Side-chain changes in a minibinder against dihydroneopterin aldolase

The binder covers an exposed β-strand of dihydroneopterin aldolase from Alphaproteobacteria, together with the neighboring strand, the loop between them and part of a nearby helix. This surface mixes charged side chains with nonpolar patches. All structures and effects on binding described here are inferred by computation, and none has been observed experimentally.

Target sequence: MKTGNALRISEIPHSGIHFEEMTVSLRDHVLSAMIGIHDHEQLAEQRIRVNLELSRLCPVTDHEPERNTFGIDSLADLVEAIVGEGHTNLVESLAEKIAACCLDIPLSKSVRVRVEKLDIIEDAASVGIEIERRNEMEMTQ

Starting binder, 65 residues: MKKFKSLEEAKEFFKELLKDNYPDSRIFVKLKGDDGEEYEIDPESAADDPELAEKMLEALNRFFL

Predicted complex (target, then binder):
């Protein structure tokens, strides 16, 4: 069985198919997350706000580009799934996990993730972390 | 329980914390203004506004407590 089915040269390089970098964003996605409390055995529900910018390579043709179906709703579902999977001790760790999952999406190049705790000072202040992570893209002929 | 006494102390703590554990990352603070809008606050801008600096410092202290 062949493994590593990278894009083959025999795939029509001059048929009008090429790749362009496109960004999909999730903006101000608010949800409740169970985040660990210092010195406690139990997680506490906290409101967080997530912002993502995911850059991907998307195939585009000269005629009518076939749109990639991965969009903003898919990013929201991904974040919801990660938060629902389990225990995240810190917003820093959550941001890293979201970034890692985003970069596992095929053709993903980079992601910028912002995760905020909204209830630091109710109705007055939030604090968050911003990270940027990139895939190491290998050139295949 | 650690409590920062100045923004400079807090900035130095975060710089060391993130450098070792979360490279290429930064902490940011948003404050809600009197107009109801959120503003991401540059710590250097807060140096000239004691009330703003105090609010930033309170937020940072609560983030880690």

The binder's first strand pairs with the target strand around S126 to E130, while its third helix lies against target V91, I120 and I121. Each step is compared with the parent sequence, meaning the best design up to that point. Changes are always in the binder. Residues numbered above 65 belong to the target, and lower-numbered target residues are identified as such.

Step 1. The changes are R to K at position 26, E to F at position 38 and L to N at position 65. In the first strand, R26 forms a salt bridge with E130 near the like-charged R114. In the second, E38 pairs with target R49, while the terminal L65 has no lasting contact. The variant ranks higher and becomes the parent sequence. K26 keeps the backbone hydrogen bond to E130 without the salt bridge, F38 lies across D123, A124 and A125, and N65 grazes target H38. The new aromatic contact may outweigh the lost ion pairs, although no change is tested alone.

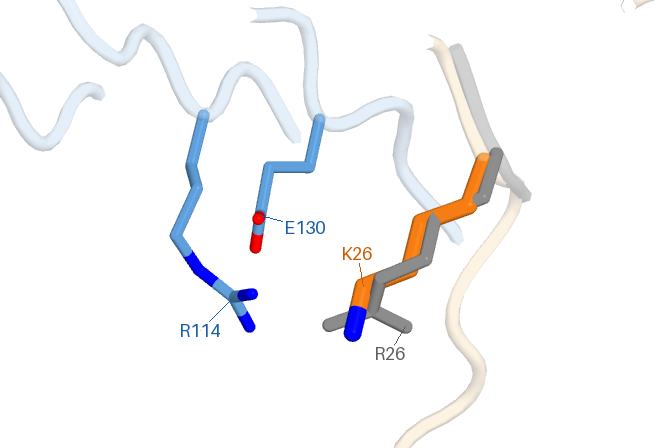
R to K at position 26 beside R114 and E130, with the old side chain in gray, the new one in orange and target residues in blue. Dashes in these pictures mark polar contacts in a single prediction; some don't hold up in repeat predictions, and the text doesn't count them.

Step 2. K to E at position 32 accompanies K to L at position 55. K32 forms a salt bridge with D123 and a backbone hydrogen bond with A124, and K55, in the third helix, brushes I121. Predicted affinity is much lower. E32 loses its hold on the target, L55 makes only marginal contact, and hydrogen bonds to R133 disappear. Repulsion between E32 and D123 is a plausible cause.

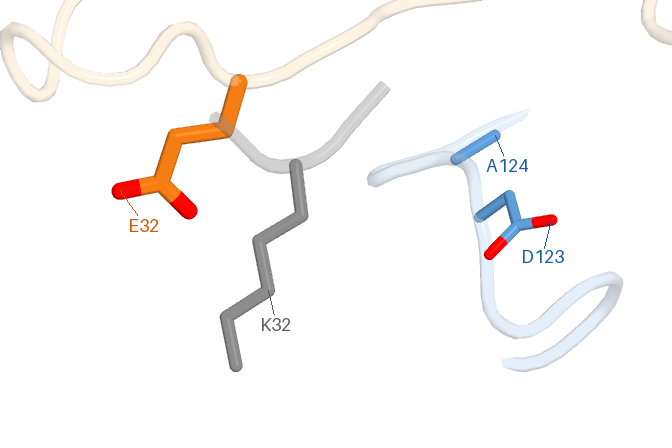
K to E at position 32, with D123 and A124.

Step 3. This variant carries Y to A at position 22, K to V at position 30 and F to L at position 63. The loop residue Y22 touches E92, K30 forms a salt bridge with E116, and F63 rests against V91, K117, I120 and V127. It scores below the parent sequence. A22 no longer reaches the target, V30 keeps the strand pairing but cannot pair with E116, and L63 retains V91 and V127. The lost ion pair and tyrosine contact may both contribute.

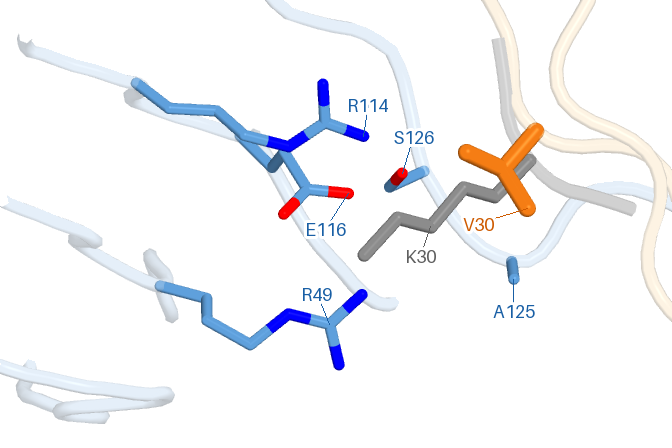
K to V at position 30, with R49, R114, E116, A125 and S126 of the target.

Step 4. E to F at position 40 is combined with L to A at position 60. E40, in the second strand, forms a salt bridge with R114, and the helical L60 only skims V127. The variant ranks far lower, and no reliable complex is predicted. Phenylalanine cannot balance the charge of R114, and shortening L60 may also loosen the binder's own core.

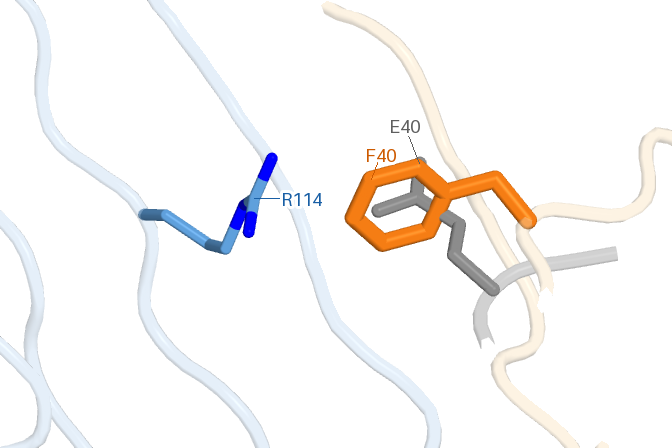
E to F at position 40, with R114.

Step 5. The changes are F to W at position 28, E to Q at position 40 and A to M at position 59. F28 spans R114, E116 and G128 to E130, E40 pairs with R114, and A59 sits lightly against I120, I121, A125 and V127. The variant scores far below the parent sequence, with an uncertain binding position. Glutamine keeps the size of glutamate without its charge, and the two enlarged side chains may crowd the interface.

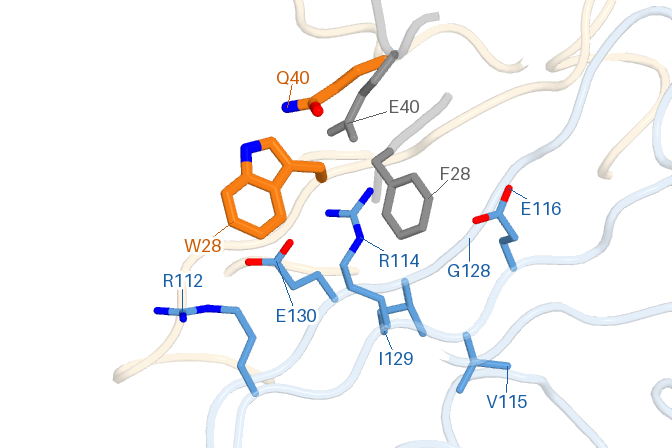
F to W at position 28 and E to Q at position 40, superposed on the parent pose, with R112, R114, E116 and G128 to E130.

Step 6. K to F at position 30, L to V at position 31 and F to I at position 63 are made together. The original residues contact E116, A125 and the patch around V91 and V127, respectively. These changes are expected to reduce affinity sharply, and the binder has no well-defined placement. The E116 ion pair is no longer possible, and β-branched isoleucine may suit the helix poorly.

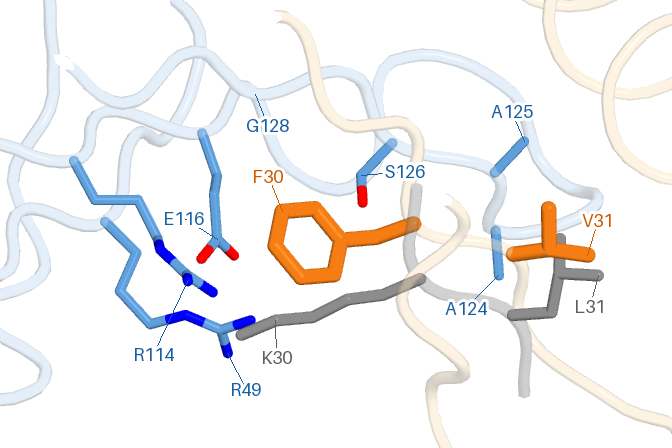
K to F at position 30 and L to V at position 31, with target R49, R114, E116 and A124 to S126.

Step 7. Here the changes are F to L at position 28, K to N at position 30 and F to G at position 64. F28 covers G128 and its neighbors, K30 pairs with E116, and F64 lightly contacts target H38. The variant ranks lower. L28 reaches the same residues as phenylalanine, N30 offers E116 a neutral hydrogen bond, and G64 brushes target I37. Losing the charge at position 30 may matter, as may placing a flexible glycine in the helix.

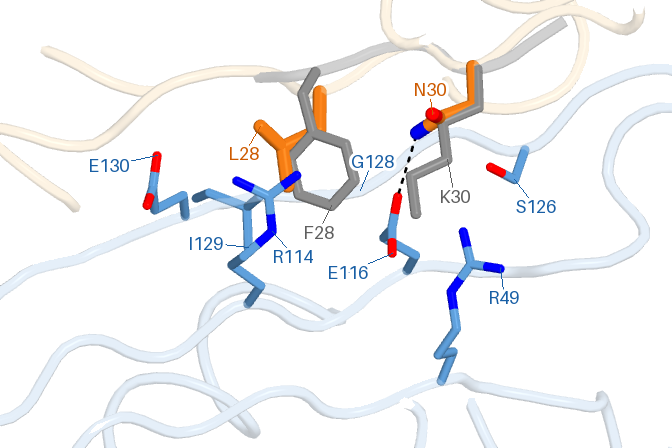
F to L at position 28 and K to N at position 30, with R114, E116, S126 and G128 to E130.

Step 8. P to F at position 23 joins E to Q at position 58 and N to T at position 65. The backbone of P23 hydrogen-bonds to R133, E58 leans on I121, and N65 grazes target H38. Predicted affinity is far lower. None of the new residues keeps a persistent contact, and K26 and K30 lose packing against E130 and E116. Removing proline may relax the loop leading into the paired strand.

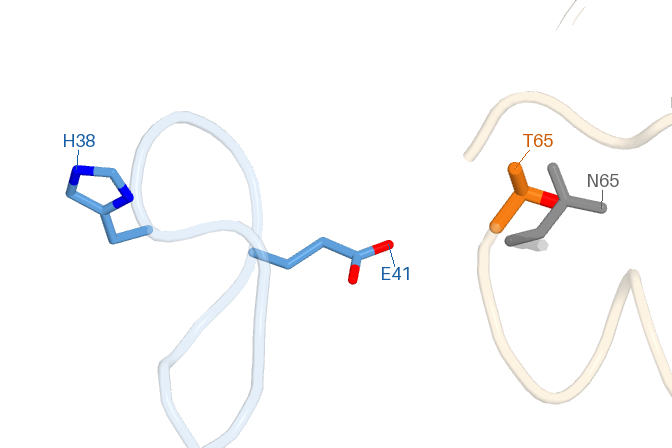
N to T at position 65, with target H38 and E41.

Step 9. The variant has S to K at position 25, K to W at position 30 and R to D at position 62. S25 touches I129 and hydrogen-bonds to R133, K30 pairs with E116, and R62 lies along I120 and I121, hydrogen-bonding to the I120 backbone. It scores well below the parent sequence. K25 gains salt bridges with E92 and E96 but approaches the positive R133. W30 loses E116, and the short D62 loses I121 and the bond to I120. The new ion pairs apparently do not compensate.

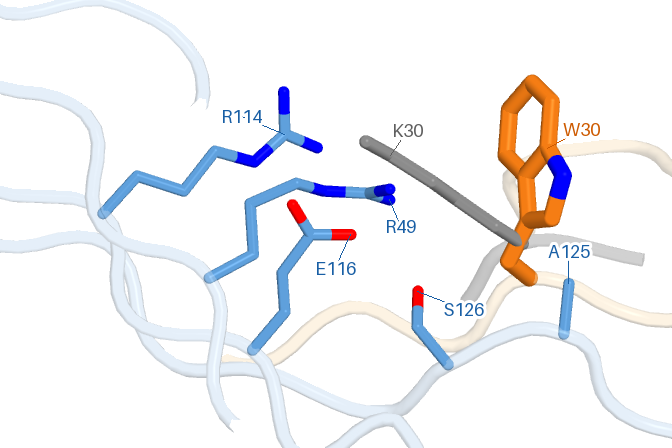
K to W at position 30, with target R49, R114, E116, A125 and S126.

Step 10. L to M at position 18 is paired with N to H at position 65. L18, in the first helix, has only glancing contact with I129, as N65 does with target H38. The pair is expected to enhance affinity and is carried forward. M18 settles against E92, H65 makes a backbone hydrogen bond to target H40, and binder F14, I27 and F63 gain contacts with I129 or V127. Closer nonpolar packing may explain the gain, though either change could be responsible.

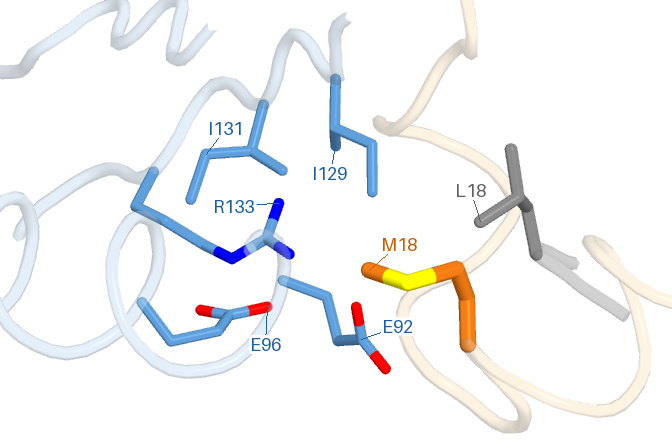
L to M at position 18, with E92, E96, I129, I131 and R133.

Step 11. The changes are N to G at position 21, E to R at position 58 and F to L at position 63. N21 rests against R133, E58 against I121, and F63 against V91, K117, I120, V127 and I129. The variant ranks about level, so the parent sequence stays. G21 makes a backbone hydrogen bond to R133, R58 still touches I121, and L63 exchanges I120 and I129 for G128. Position 58 may contribute more through its aliphatic stem than its charge.

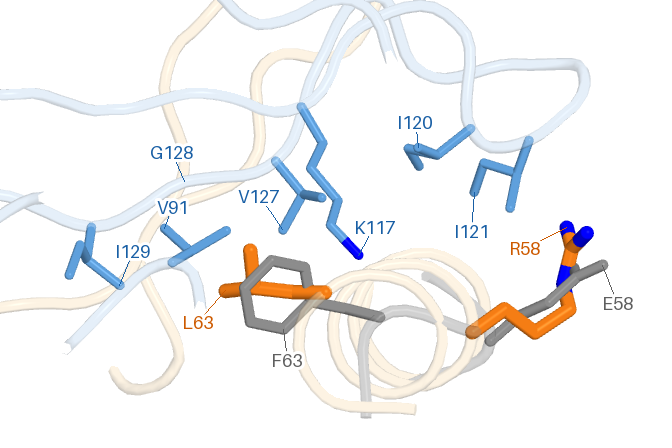
F to L at position 63 and E to R at position 58, with V91, K117, I120, I121 and V127 to I129.

Step 12. N to Y at position 21 comes with F to H at position 28 and F to V at position 38. N21 contacts R133, F28 covers the strands around G128, and F38 lies over D123 to A125. Predicted affinity is substantially lower. Y21 shifts to E96, H28 hydrogen-bonds to R114 and E130 but leaves E116 and I129, and V38 falls short of the target. The added polar bonds seem a poor exchange for the coverage of the phenylalanines.

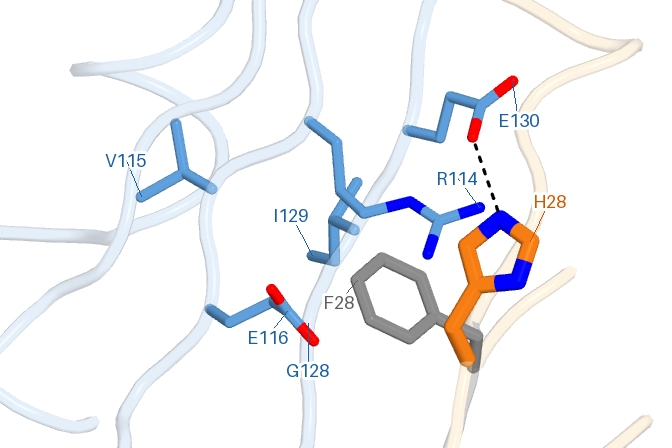
F to H at position 28, with R114 to E116 and G128 to E130.

Step 13. This step makes S to Y at position 25 and K to E at position 30. S25 hydrogen-bonds to R133, and K30 pairs with E116 despite lying near target R49 and R114. The variant ranks much lower. Y25 turns to E96 and I131, while E30 gains a salt bridge with target R49 but confronts E116. This suggests that E116 is the more useful partner, although the tyrosine may share the cost.

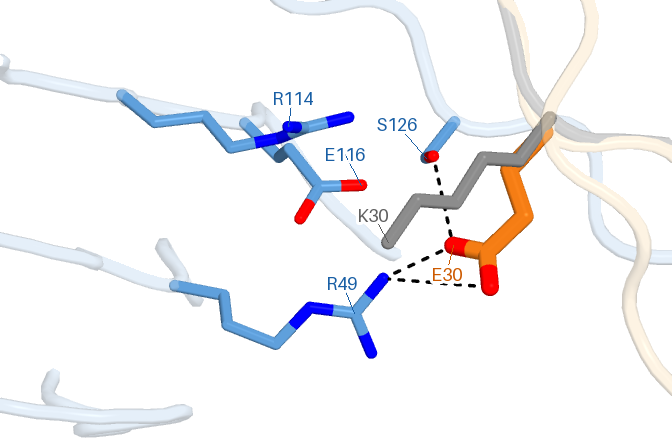
K to E at position 30, with target R49, R114, E116 and S126.

Step 14. F to L at position 63 is combined with H to N at position 65. F63 occupies the V91 and V127 patch, and H65 has its backbone bond to target H40. Predicted affinity is essentially unchanged, and the parent sequence is retained. L63 holds that patch and makes a backbone hydrogen bond to K117, which N65 only grazes. An aromatic ring thus appears dispensable at position 63.

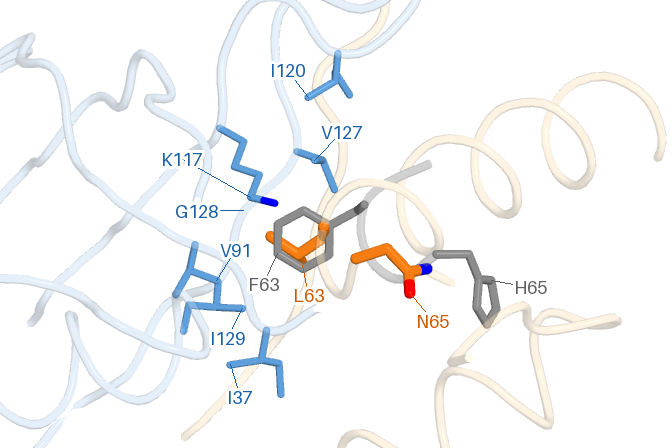
F to L at position 63 and H to N at position 65, with target I37, V91, K117, I120 and V127 to I129.

Step 15. The changes are N to E at position 21, which touches R133, and E to Y at position 40, which pairs with R114. The variant scores far below the parent sequence and yields no dependable binding geometry. As in steps 4 and 5, removal of the acid facing R114 is a likely factor.

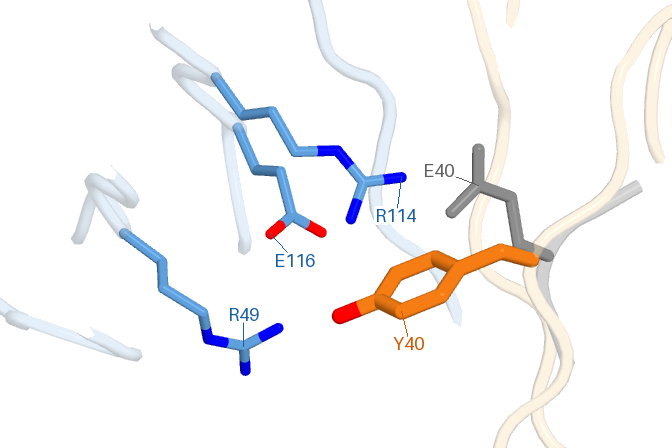
E to Y at position 40, with target R49, R114 and E116.

Step 16. D to N at position 24, V to A at position 29 and F to L at position 63 are introduced together. D24 makes backbone hydrogen bonds with E132 and R133 and a salt bridge with R134. V29 and F63 both contact V127. The variant scores above the parent sequence and replaces it. N24 keeps only the E132 bond, A29 and L63 still meet V127, and binder K30 and K32 add backbone bonds to A125 and D123. Smaller side chains may let the strands pair more closely. Since L63 brings no gain in steps 3, 11 or 14, the other changes probably contribute.

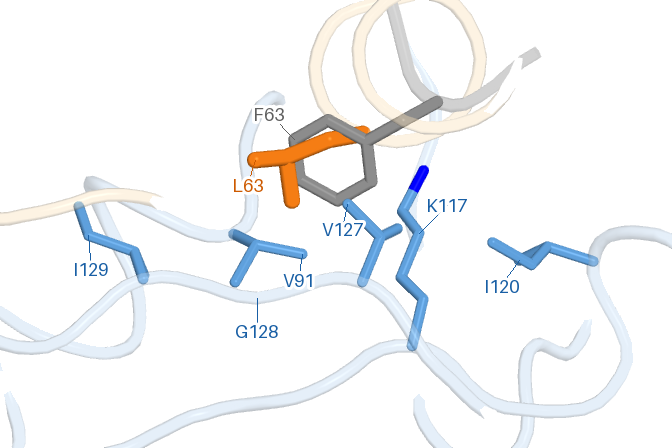
F to L at position 63, with V91, K117, I120 and V127 to I129.

Step 17. The variant carries N to S at position 24, F to L at position 28 and L to R at position 31. N24 bonds to the E132 backbone, F28 covers G128 and its neighbors, and L31 touches A124. It ranks far lower, without a trustworthy model of the complex. L28 preserves its contacts in step 7, so suspicion falls more on R31, a charge placed at a nonpolar position.

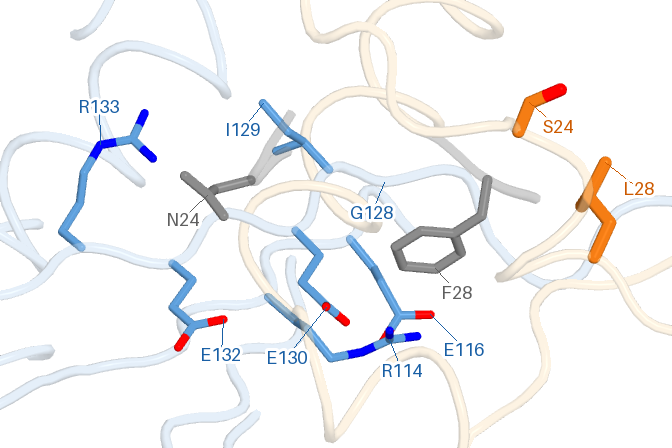
F to L at position 28 and N to S at position 24, superposed on the parent pose, with R114, E116, G128 to E130, E132 and R133.

Step 18. N to Y at position 21 is made with K to T at position 30 and A to I at position 59. The parent residues contact R133, E116 and V127, respectively. The set is expected to reduce affinity markedly. Y21 finds no stable partner, T30 hydrogen-bonds to S126 but lacks the E116 ion pair, and I59 extends to I120 and I121. Its bulk may displace the helix, as binder K55 and L63 lose contacts.

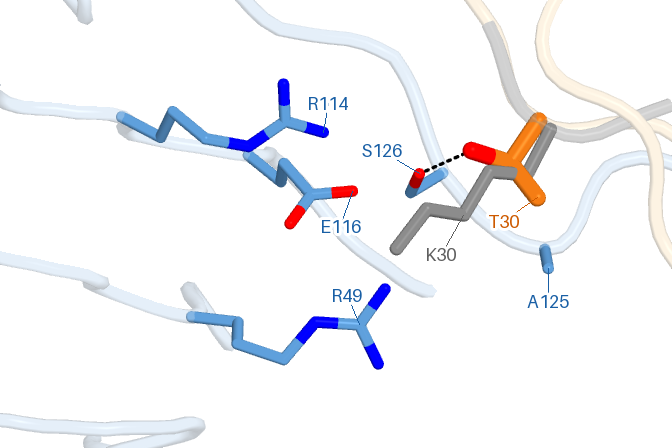
K to T at position 30, with target R49, R114, E116, A125 and S126.

Step 19. E to N at position 40 accompanies L to K at position 63. E40 pairs with R114, and L63 sits against V91, V127 and G128. Predicted affinity is much lower, and the binder's placement is unresolved. The changes remove the acid beside R114 and put a positive charge into a nonpolar patch near K117, and either could be costly.

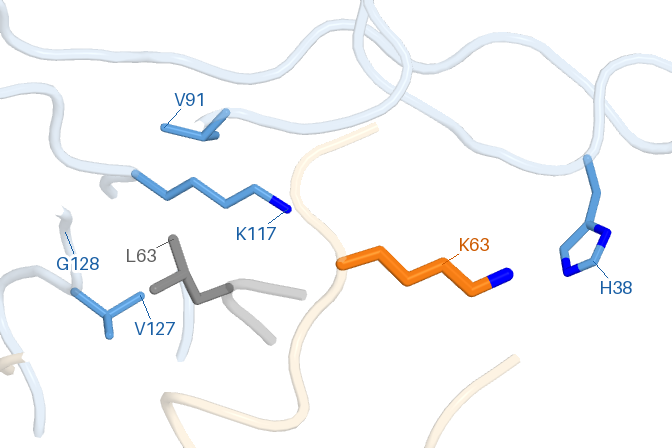
L to K at position 63, superposed on the parent pose, with target H38, V91, K117, V127 and G128.

The best design is that of step 16, which also carries the changes of steps 1 and 10. It ranks far higher than the starting binder, and its interface is predicted with confidence.

Final binder: MKKFKSLEEAKEFFKELMKDNYPNSKIFAKLKGDDGEFYEIDPESAADDPELAEKMLEALNRLFH

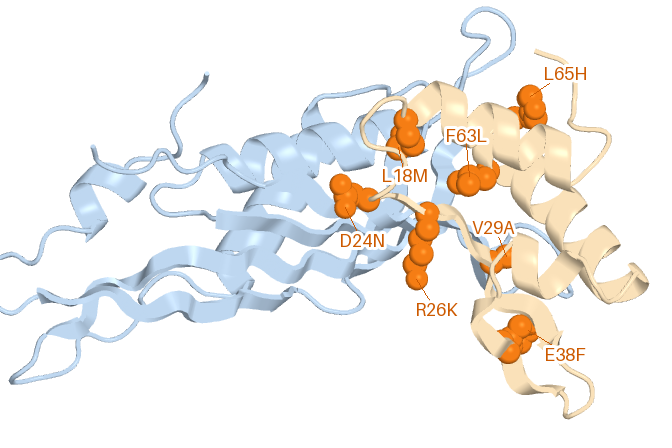
The final complex, with the target in pale blue, the binder in pale orange and side chains that differ from the start as orange spheres.

The predictions favor a binder strand that pairs backbone to backbone with the target from D123 to E132. Across this sheet they favor phenylalanine at position 28 over G128, lysine at position 30 facing E116, and glutamate at position 40 facing R114. Every variant replacing one of these ranks lower, though always alongside other changes. Near D123 they favor lysines at positions 32 and 55, with phenylalanine at position 38 covering A124 and A125.

Around V91 and V127, the models prefer nonpolar side chains of fitting size: alanine at positions 29 and 59, and leucine or phenylalanine at position 63. R62 lies along I120 and I121, and M18 rests against E92. The predictions disfavor acids facing E116 or D123, a neutral residue at position 40, added bulk at positions 25 and 59, and positive charges at positions 31 and 63.